# Editing a minibinder against a RelE/ParE family toxin

The target was a type II toxin-antitoxin system RelE/ParE family toxin from Parabacteroides.

Target sequence: MEIRSSKLFKQQVTDLVCYLKVTFGKRIAFRVKSEIEKKVFLLKLFPNMGTVEPLLEEEPLVYRYLVIKHNKILYTVEENYIFIHLLWDCRQDPGHLMELIKDVD

Starting binder sequence: SLWQRLEKEADKGIEKLRKKFGKNGKKVKKAAYKEIKKYFKKKFKDELKNPNFKKVIEAMTKFAVRDYINLN

The predicted pose of the binder on its target:
């Protein structure tokens, strides 16, 4: 199944990897980037592998997430593709997730 | 689940490479690839009968060797 990503998600991954490289070094940044890449690869073959997101249960779409450290990769399974909406830092206020999802293109 | 098993066995495969080859990653890339391929062939023998899953294992093997090299 094809994967499509929002501009927000792509920017969030770039920002996270850069932050980790500067703060903790290239080894940790590589580990996180590699984990993101591998989980997204598996998603192509296992679209429903992610957990249903209870915070977005009342939304029309069924949002699922994959976990990487303190982050969720939030996605939906569309008719012919998977859409990755955003990377969510679970240490933030859950109410902010509801606002962020409205701004995803 | 199969994808959870894939992730778990990939982690175990990387640890097996660390124990066998230590921090010699770049020097042993070909041997590491052969070793992890053999490990996955054993662990997923029945699943590898499916050609689509065979492609998955090939990709996971490359990821495991890359991770072993770059994280050691």
């Amino acid at each position: 199944m094809e994967i499509r990503s929002s501009k927000l998600f792509k920017q969030q991954v770039t920002d996270l990897v850069c932050y980790l490289k500067v703060t903790f070094g290239k080894r940790i940044a590589f580990r996180v980037k590699s984990e993101i890449e591998k989980k997204v690869f598996l998603l192509k073959l296992f679209p429903n592998m992610g957990t249903v997101e209870p915070l977005l249960e009342e939304e029309p779409l069924v949002y699922r997430y994959l976990v990487i450290k303190h982050n969720k990769i939030l996605y939906t399974v569309e008719e012919n593709y998977i859409f990755i909406h955003l990377l969510w830092d679970c240490r933030q206020d859950p109410g902010h997730l509801m606002e962020l999802i409205k701004d995803v293109d | 689940s199969l994808w959870q098993r894939l992730e778990k066995e990939a982690d175990k495969g990387i640890e097996k490479l660390r124990k066998k080859f230590g921090k010699n990653g770049k020097k042993v890339k070909k041997a590491a690839y052969k070793e992890i391929k053999k490990y996955f062939k054993k662990k997923f023998k029945d699943e590898l009968k499916n050609p689509n899953f065979k492609k998955v294992i090939e990709a996971m093997t490359k990821f495991a060797v890359r991770d072993y090299i770059n994280l050691n």

All structures and binding effects described here were predicted by computation, not measured at the bench.

## L2->F + E7->P

Following L2->F + E7->P, the target was predicted to be bound far more weakly than by the starting design, which remained the current lead. In the binder's first helix, L2 had rested against target F46, while E7 had formed a salt bridge with target K39 and touched L42. The mutant could not be placed reliably. Proline removes the charge and tends to break helices, a plausible cause, although the edits were not separated.

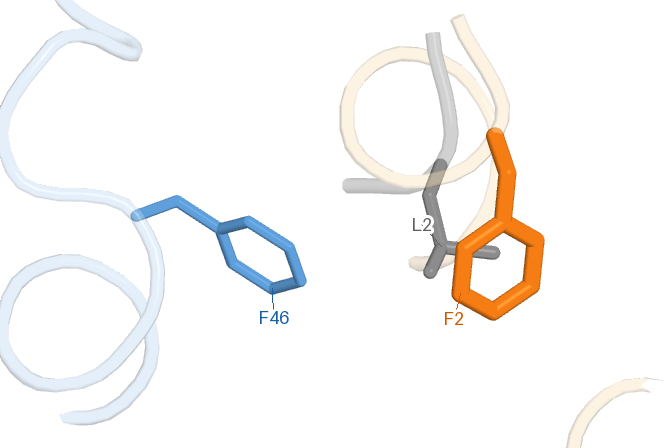
L2->F beside target F46, with the mutant overlaid on the earlier pose, the old side chain in gray, the new in orange and the target in blue. The close-ups each come from a single predicted structure, whose polar contacts are dashed; some don't hold up in repeat predictions, and the text doesn't count them.

## W3->Y + R66->E

The W3->Y + R66->E mutant was predicted to lose much of its affinity. Binder W3 had lain against target F46 and M49. Binder R66, in the third helix, had touched target F30, hydrogen-bonded to S34 and paired with E37. No dependable binding geometry emerged, perhaps because the charge reversal set a carboxylate opposite target E37.

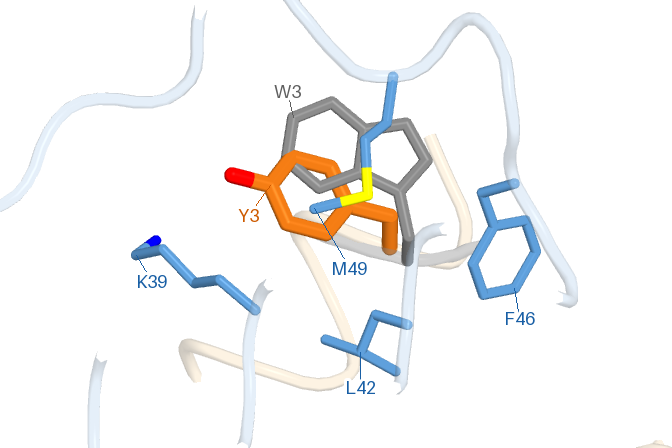
W3->Y with target K39, L42, F46 and M49.

## L2->S + D67->F

Binding was modelled for L2->S + D67->F, which hurt it severely and left the binder's position uncertain. Serine offered less nonpolar surface to target F46, and phenylalanine could replace neither the hydrogen bond from binder D67 to target S34 nor its salt bridge with K38. Either loss could have contributed.

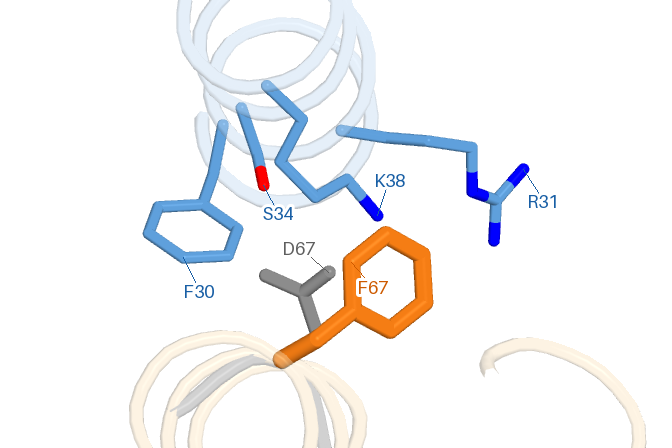
D67->F overlaid on the earlier pose, with target F30, R31, S34 and K38.

## A59->M + M60->L

The A59->M + M60->L mutant bound less strongly than the current lead in the prediction. Both original residues, neighbours in the binder's third helix, had touched target F41, and the mutant found no well-defined fit. Since both replacements were nonpolar, shape was a likelier problem than polarity.

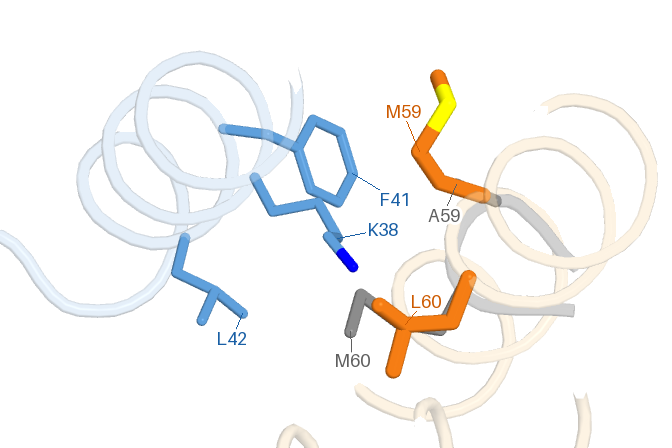
A59->M + M60->L with target K38, F41 and L42.

## E7->L + R66->L

The E7->L + R66->L mutant was expected to show far weaker binding than the current lead. Its placement was unreliable, and leucine could sustain neither of the old salt bridges, to target K39 and E37, nor the hydrogen bond from binder R66 to target S34. Nonpolar surface apparently did not compensate for their combined loss.

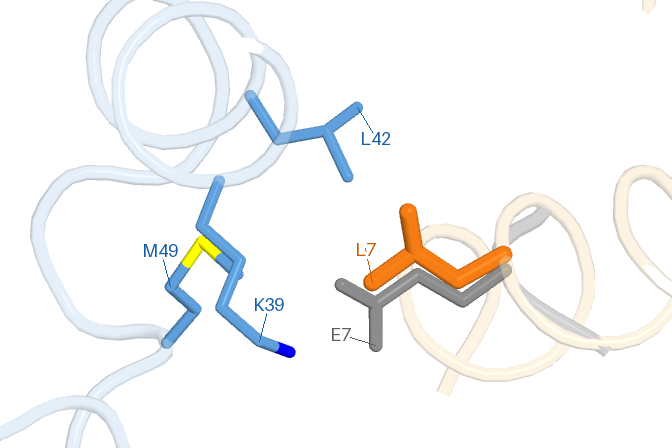
E7->L superimposed on the earlier pose, with target K39, L42 and M49.

## W3->L

After W3->L, the modelled interface was about as stable as before, and the edit was not kept. Leucine reached target F46 and M49 as tryptophan had, suggesting that this patch did not require a large ring. Elsewhere, binder F53, V56 and L71 gained packing against target L45, F41 and R27, respectively, while binder E7 lost touch with target L42 and binder M60 with target F41.

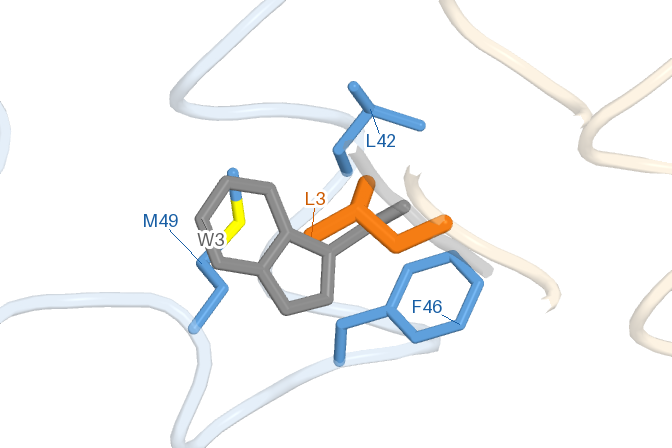
W3->L with target L42, F46 and M49.

## E7->Y + V56->I

Following E7->Y + V56->I, the target was predicted to be bound about as well as by the current lead, and neither edit was retained. Tyrosine exchanged the salt bridge for a hydrogen bond to target E35 and packing along K38 and K39, which may have been an even trade. Isoleucine, in the third helix, met target L45 as valine had. Binder L71 lost its contact with target R31.

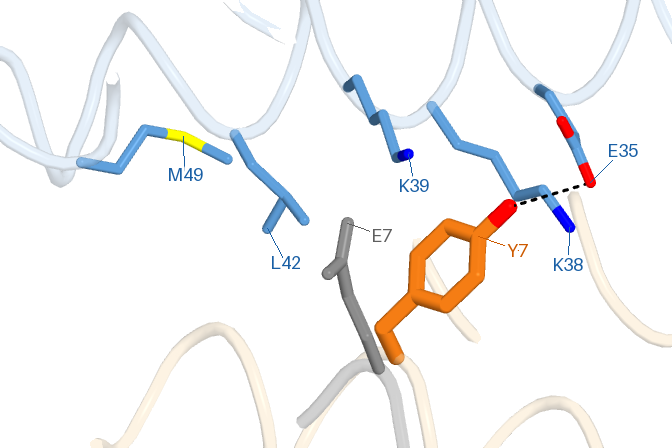
E7->Y with target E35, K38, K39, L42 and M49.

## L6->D + F63->V

The L6->D + F63->V mutant suffered a large loss of predicted affinity. Binder L6, in the first helix, had touched target F46, and binder F63, in the third, had lain against target K38 and F41. No trustworthy complex was obtained. A charge beside a nonpolar patch and the loss of a broad ring were both plausible liabilities.

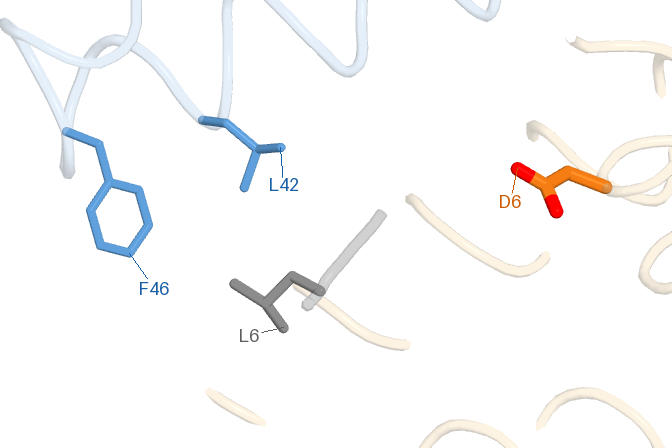
L6->D overlaid on the earlier pose, with target L42 and F46.

## F63->L + R66->M

Binding was computed for F63->L + R66->M, which weakened it greatly and left no clear binding mode. Leucine had less surface than phenylalanine to offer target K38 and F41. Methionine preserved some of arginine's reach but lacked the charged group that had engaged target S34 and E37. The damage could not be apportioned between the edits.

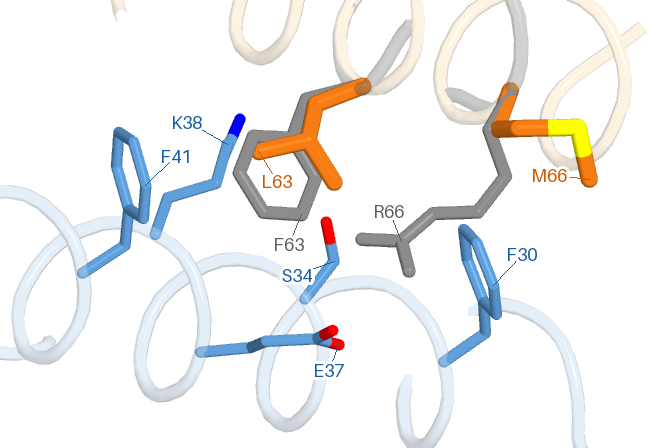
F63->L + R66->M superimposed on the earlier pose, with target F30, S34, E37, K38 and F41.

## F63->S

The F63->S mutant was expected to bind far more weakly than the current lead. This edit isolated binder position 63, and alone it made the placement on the target uncertain. A phenyl ring can cover both the aliphatic stem of target K38 and the ring of F41, whereas a small polar serine cannot. Binder F63 therefore appeared to be an anchor.

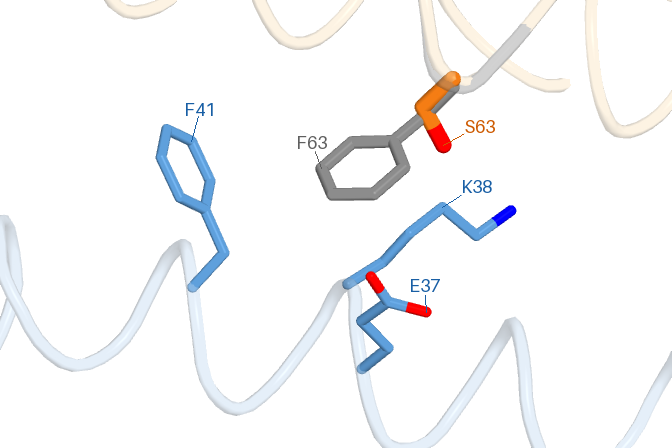
F63->S overlaid on the earlier pose, with target E37, K38 and F41.

## L71->W

After L71->W, the interface was predicted to be less stable, so the starting design remained the current lead. At the end of the binder's third helix, leucine had nestled against target F30 and R31. Tryptophan kept the backbone hydrogen bond to target R27 but lost that packing, probably because its rigid ring fitted the site poorly.

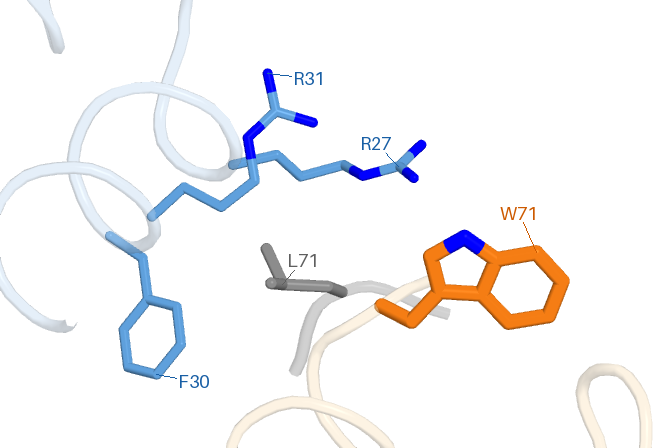
L71->W with target R27, F30 and R31.

## A59->T

Following A59->T, the target was predicted to be bound far better, and the mutant became the current lead. Threonine touched target F41 as alanine had, and binder V56 now reached that ring too. A modest increase in bulk may have tightened the fit where the longer methionine had perhaps been excessive. These small contact changes did not fully explain so large a gain.

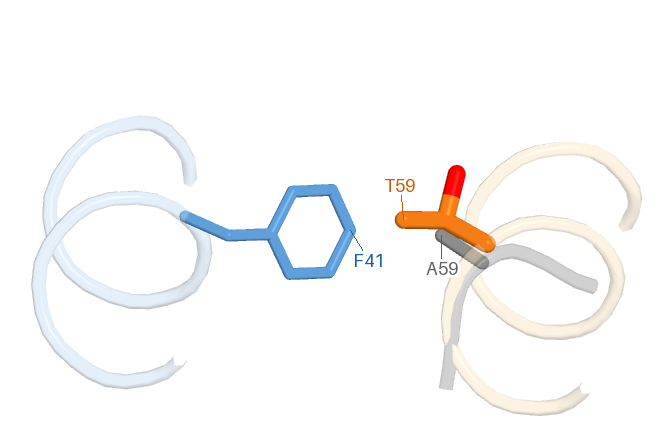
A59->T beside target F41.

## W3->H + K62->R

The W3->H + K62->R mutant gained predicted affinity, and both edits joined T59 in the current lead. Histidine preserved the contacts with target F46 and M49, again suggesting that tryptophan's bulk was dispensable. Binder position 62, in the third helix, made no persistent contact as either lysine or arginine. The contacts revealed neither the cause of the gain nor the edit responsible.

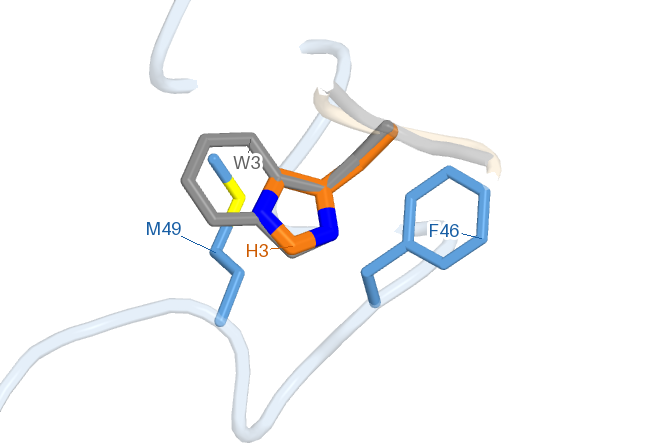
W3->H with target F46 and M49.

## N70->Y

Binding was modelled for N70->Y, which neither helped nor hurt appreciably and was not carried forward. Near the end of the binder's third helix, asparagine and tyrosine both leaned on target F30. The added ring found no new partner, consistent with a tolerant position at the edge of the interface.

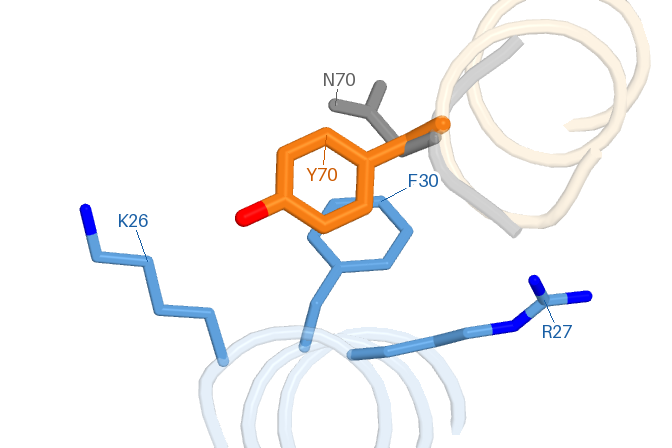
N70->Y with target K26, R27 and F30.

## H3->Y + R66->G

The H3->Y + R66->G mutant was computed to bind far less strongly than the current lead. Without a reliable complex, it was unclear whether tyrosine kept histidine's contacts with target F46 and M49. Glycine removed the side chain that had engaged target F30, S34 and E37, and may have loosened the helix. Loss of R66 was the likelier cause, but tyrosine at position 3 had never been tested with that arginine intact.

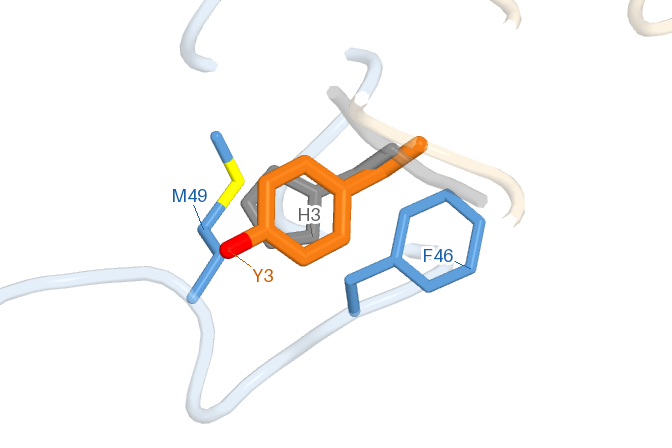
H3->Y with target F46 and M49.

## N52->K + V56->G

The N52->K + V56->G mutant was expected to show stronger binding, and it became the current lead. Early in the binder's third helix, N52 had lacked a lasting partner, whereas lysine hydrogen-bonded to the backbone of target K44 and lay against L45. Glycine gave up nearly all of valine's contact with target F41 and L45, possibly making room for the lysine, though neither edit was tested alone.

Elsewhere, binder E7, F53 and M60 gained packing against target K39, F46 and F41, respectively, and binder L6 lost contact with target F46.

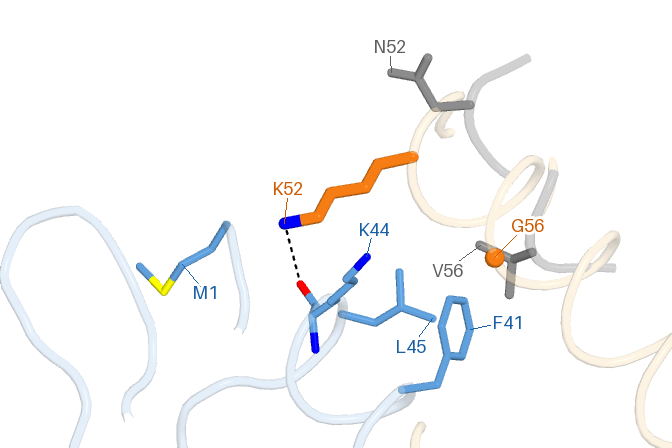
N52->K + V56->G with target M1, F41, K44 and L45.

## E7->W + F63->L

After E7->W + F63->L, the modelled interface was less stable than that of the current lead. Tryptophan spread across target E35, K38, K39 and L42 but gave up the salt bridge. Leucine still touched target K38 but no longer reached F41. Binder M60 also lost target L42, and binder R66 lost target F30. Broader packing at position 7 apparently failed to offset these losses.

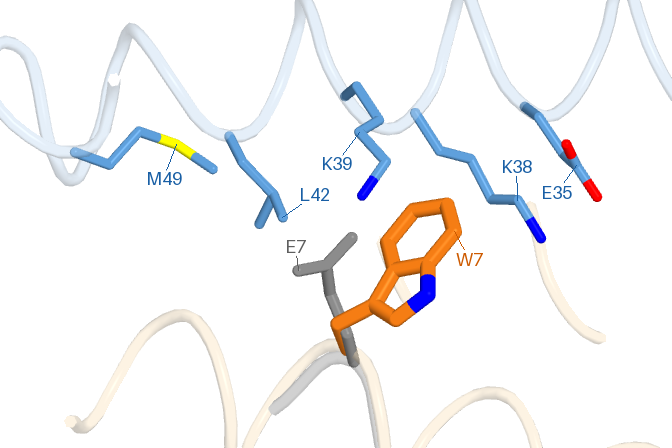
E7->W with target E35, K38, K39, L42 and M49.

## L2->F + G56->V

Following L2->F + G56->V, the target was predicted to be bound less well than by the current lead, and both edits were dropped. Phenylalanine met target F46 as leucine had. Valine recovered its packing against target F41 and L45, but binder K52 lost its hold on target K44 and L45. Binder F63 gained contact with target E37, and binder D11 came near the like-charged target E35. The result fitted competition between binder V56 and K52, although L2->F could have contributed.

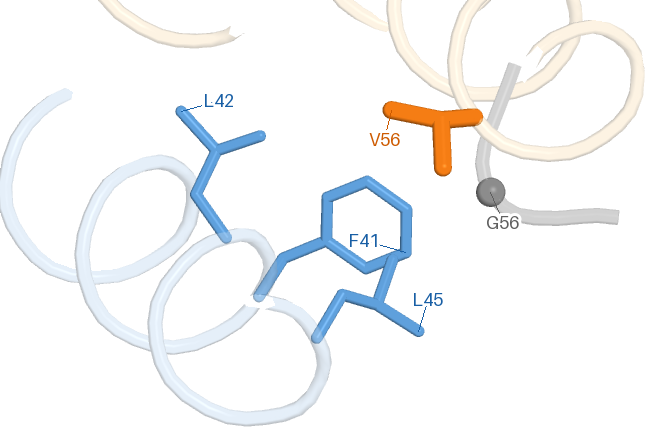
G56->V with target F41, L42 and L45.

## The final design and what the target favored

The best design carried W3->H + N52->K + V56->G + A59->T + K62->R. It was predicted to bind far better than the starting design, and its interface was modelled with confidence.

Final binder sequence: SLHQRLEKEADKGIEKLRKKFGKNGKKVKKAAYKEIKKYFKKKFKDELKNPKFKKGIETMTRFAVRDYINLN

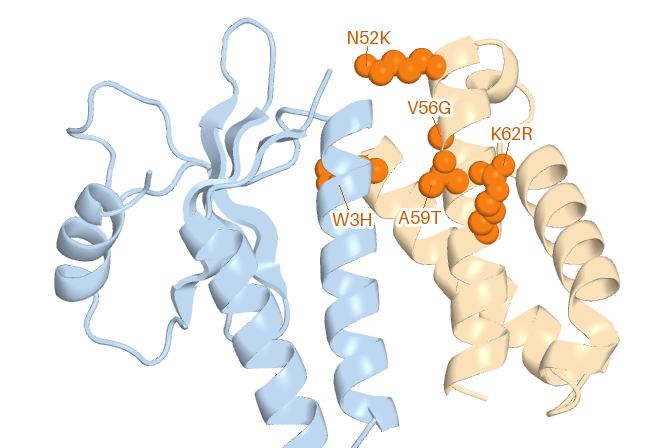
The whole final complex, with the target in pale blue, the binder in pale orange and the side chains that differ from the start as orange spheres.

The predictions favored close packing around target F41, supplied by an aromatic ring at binder position 63, a compact threonine at 59 and methionine at 60. Single edits gave the clearest support to F63 and T59. Further along the helix, they favored a positive R66 facing target E37 and a negative D67 facing target K38, both hydrogen-bonded to target S34, although these binder positions were changed only in paired edits. Leucine at binder position 71 suited target F30 and R31, while lysine at 52 together with glycine at 56 suited target K44 and L45.

The binder's first helix was more permissive. Tryptophan, leucine or histidine at position 3 could cover target F46 and M49, and glutamate or tyrosine at 7 could engage target K39. Nonpolar leucines remained at binder positions 2 and 6.

The predictions argued most directly against shrinking binder F63 or placing tryptophan at 71. With the caution due to paired edits, they also argued against removing the charges at 66 and 67, putting proline in the first helix, making positions 2 or 6 polar, and restoring valine at 56 beside K52.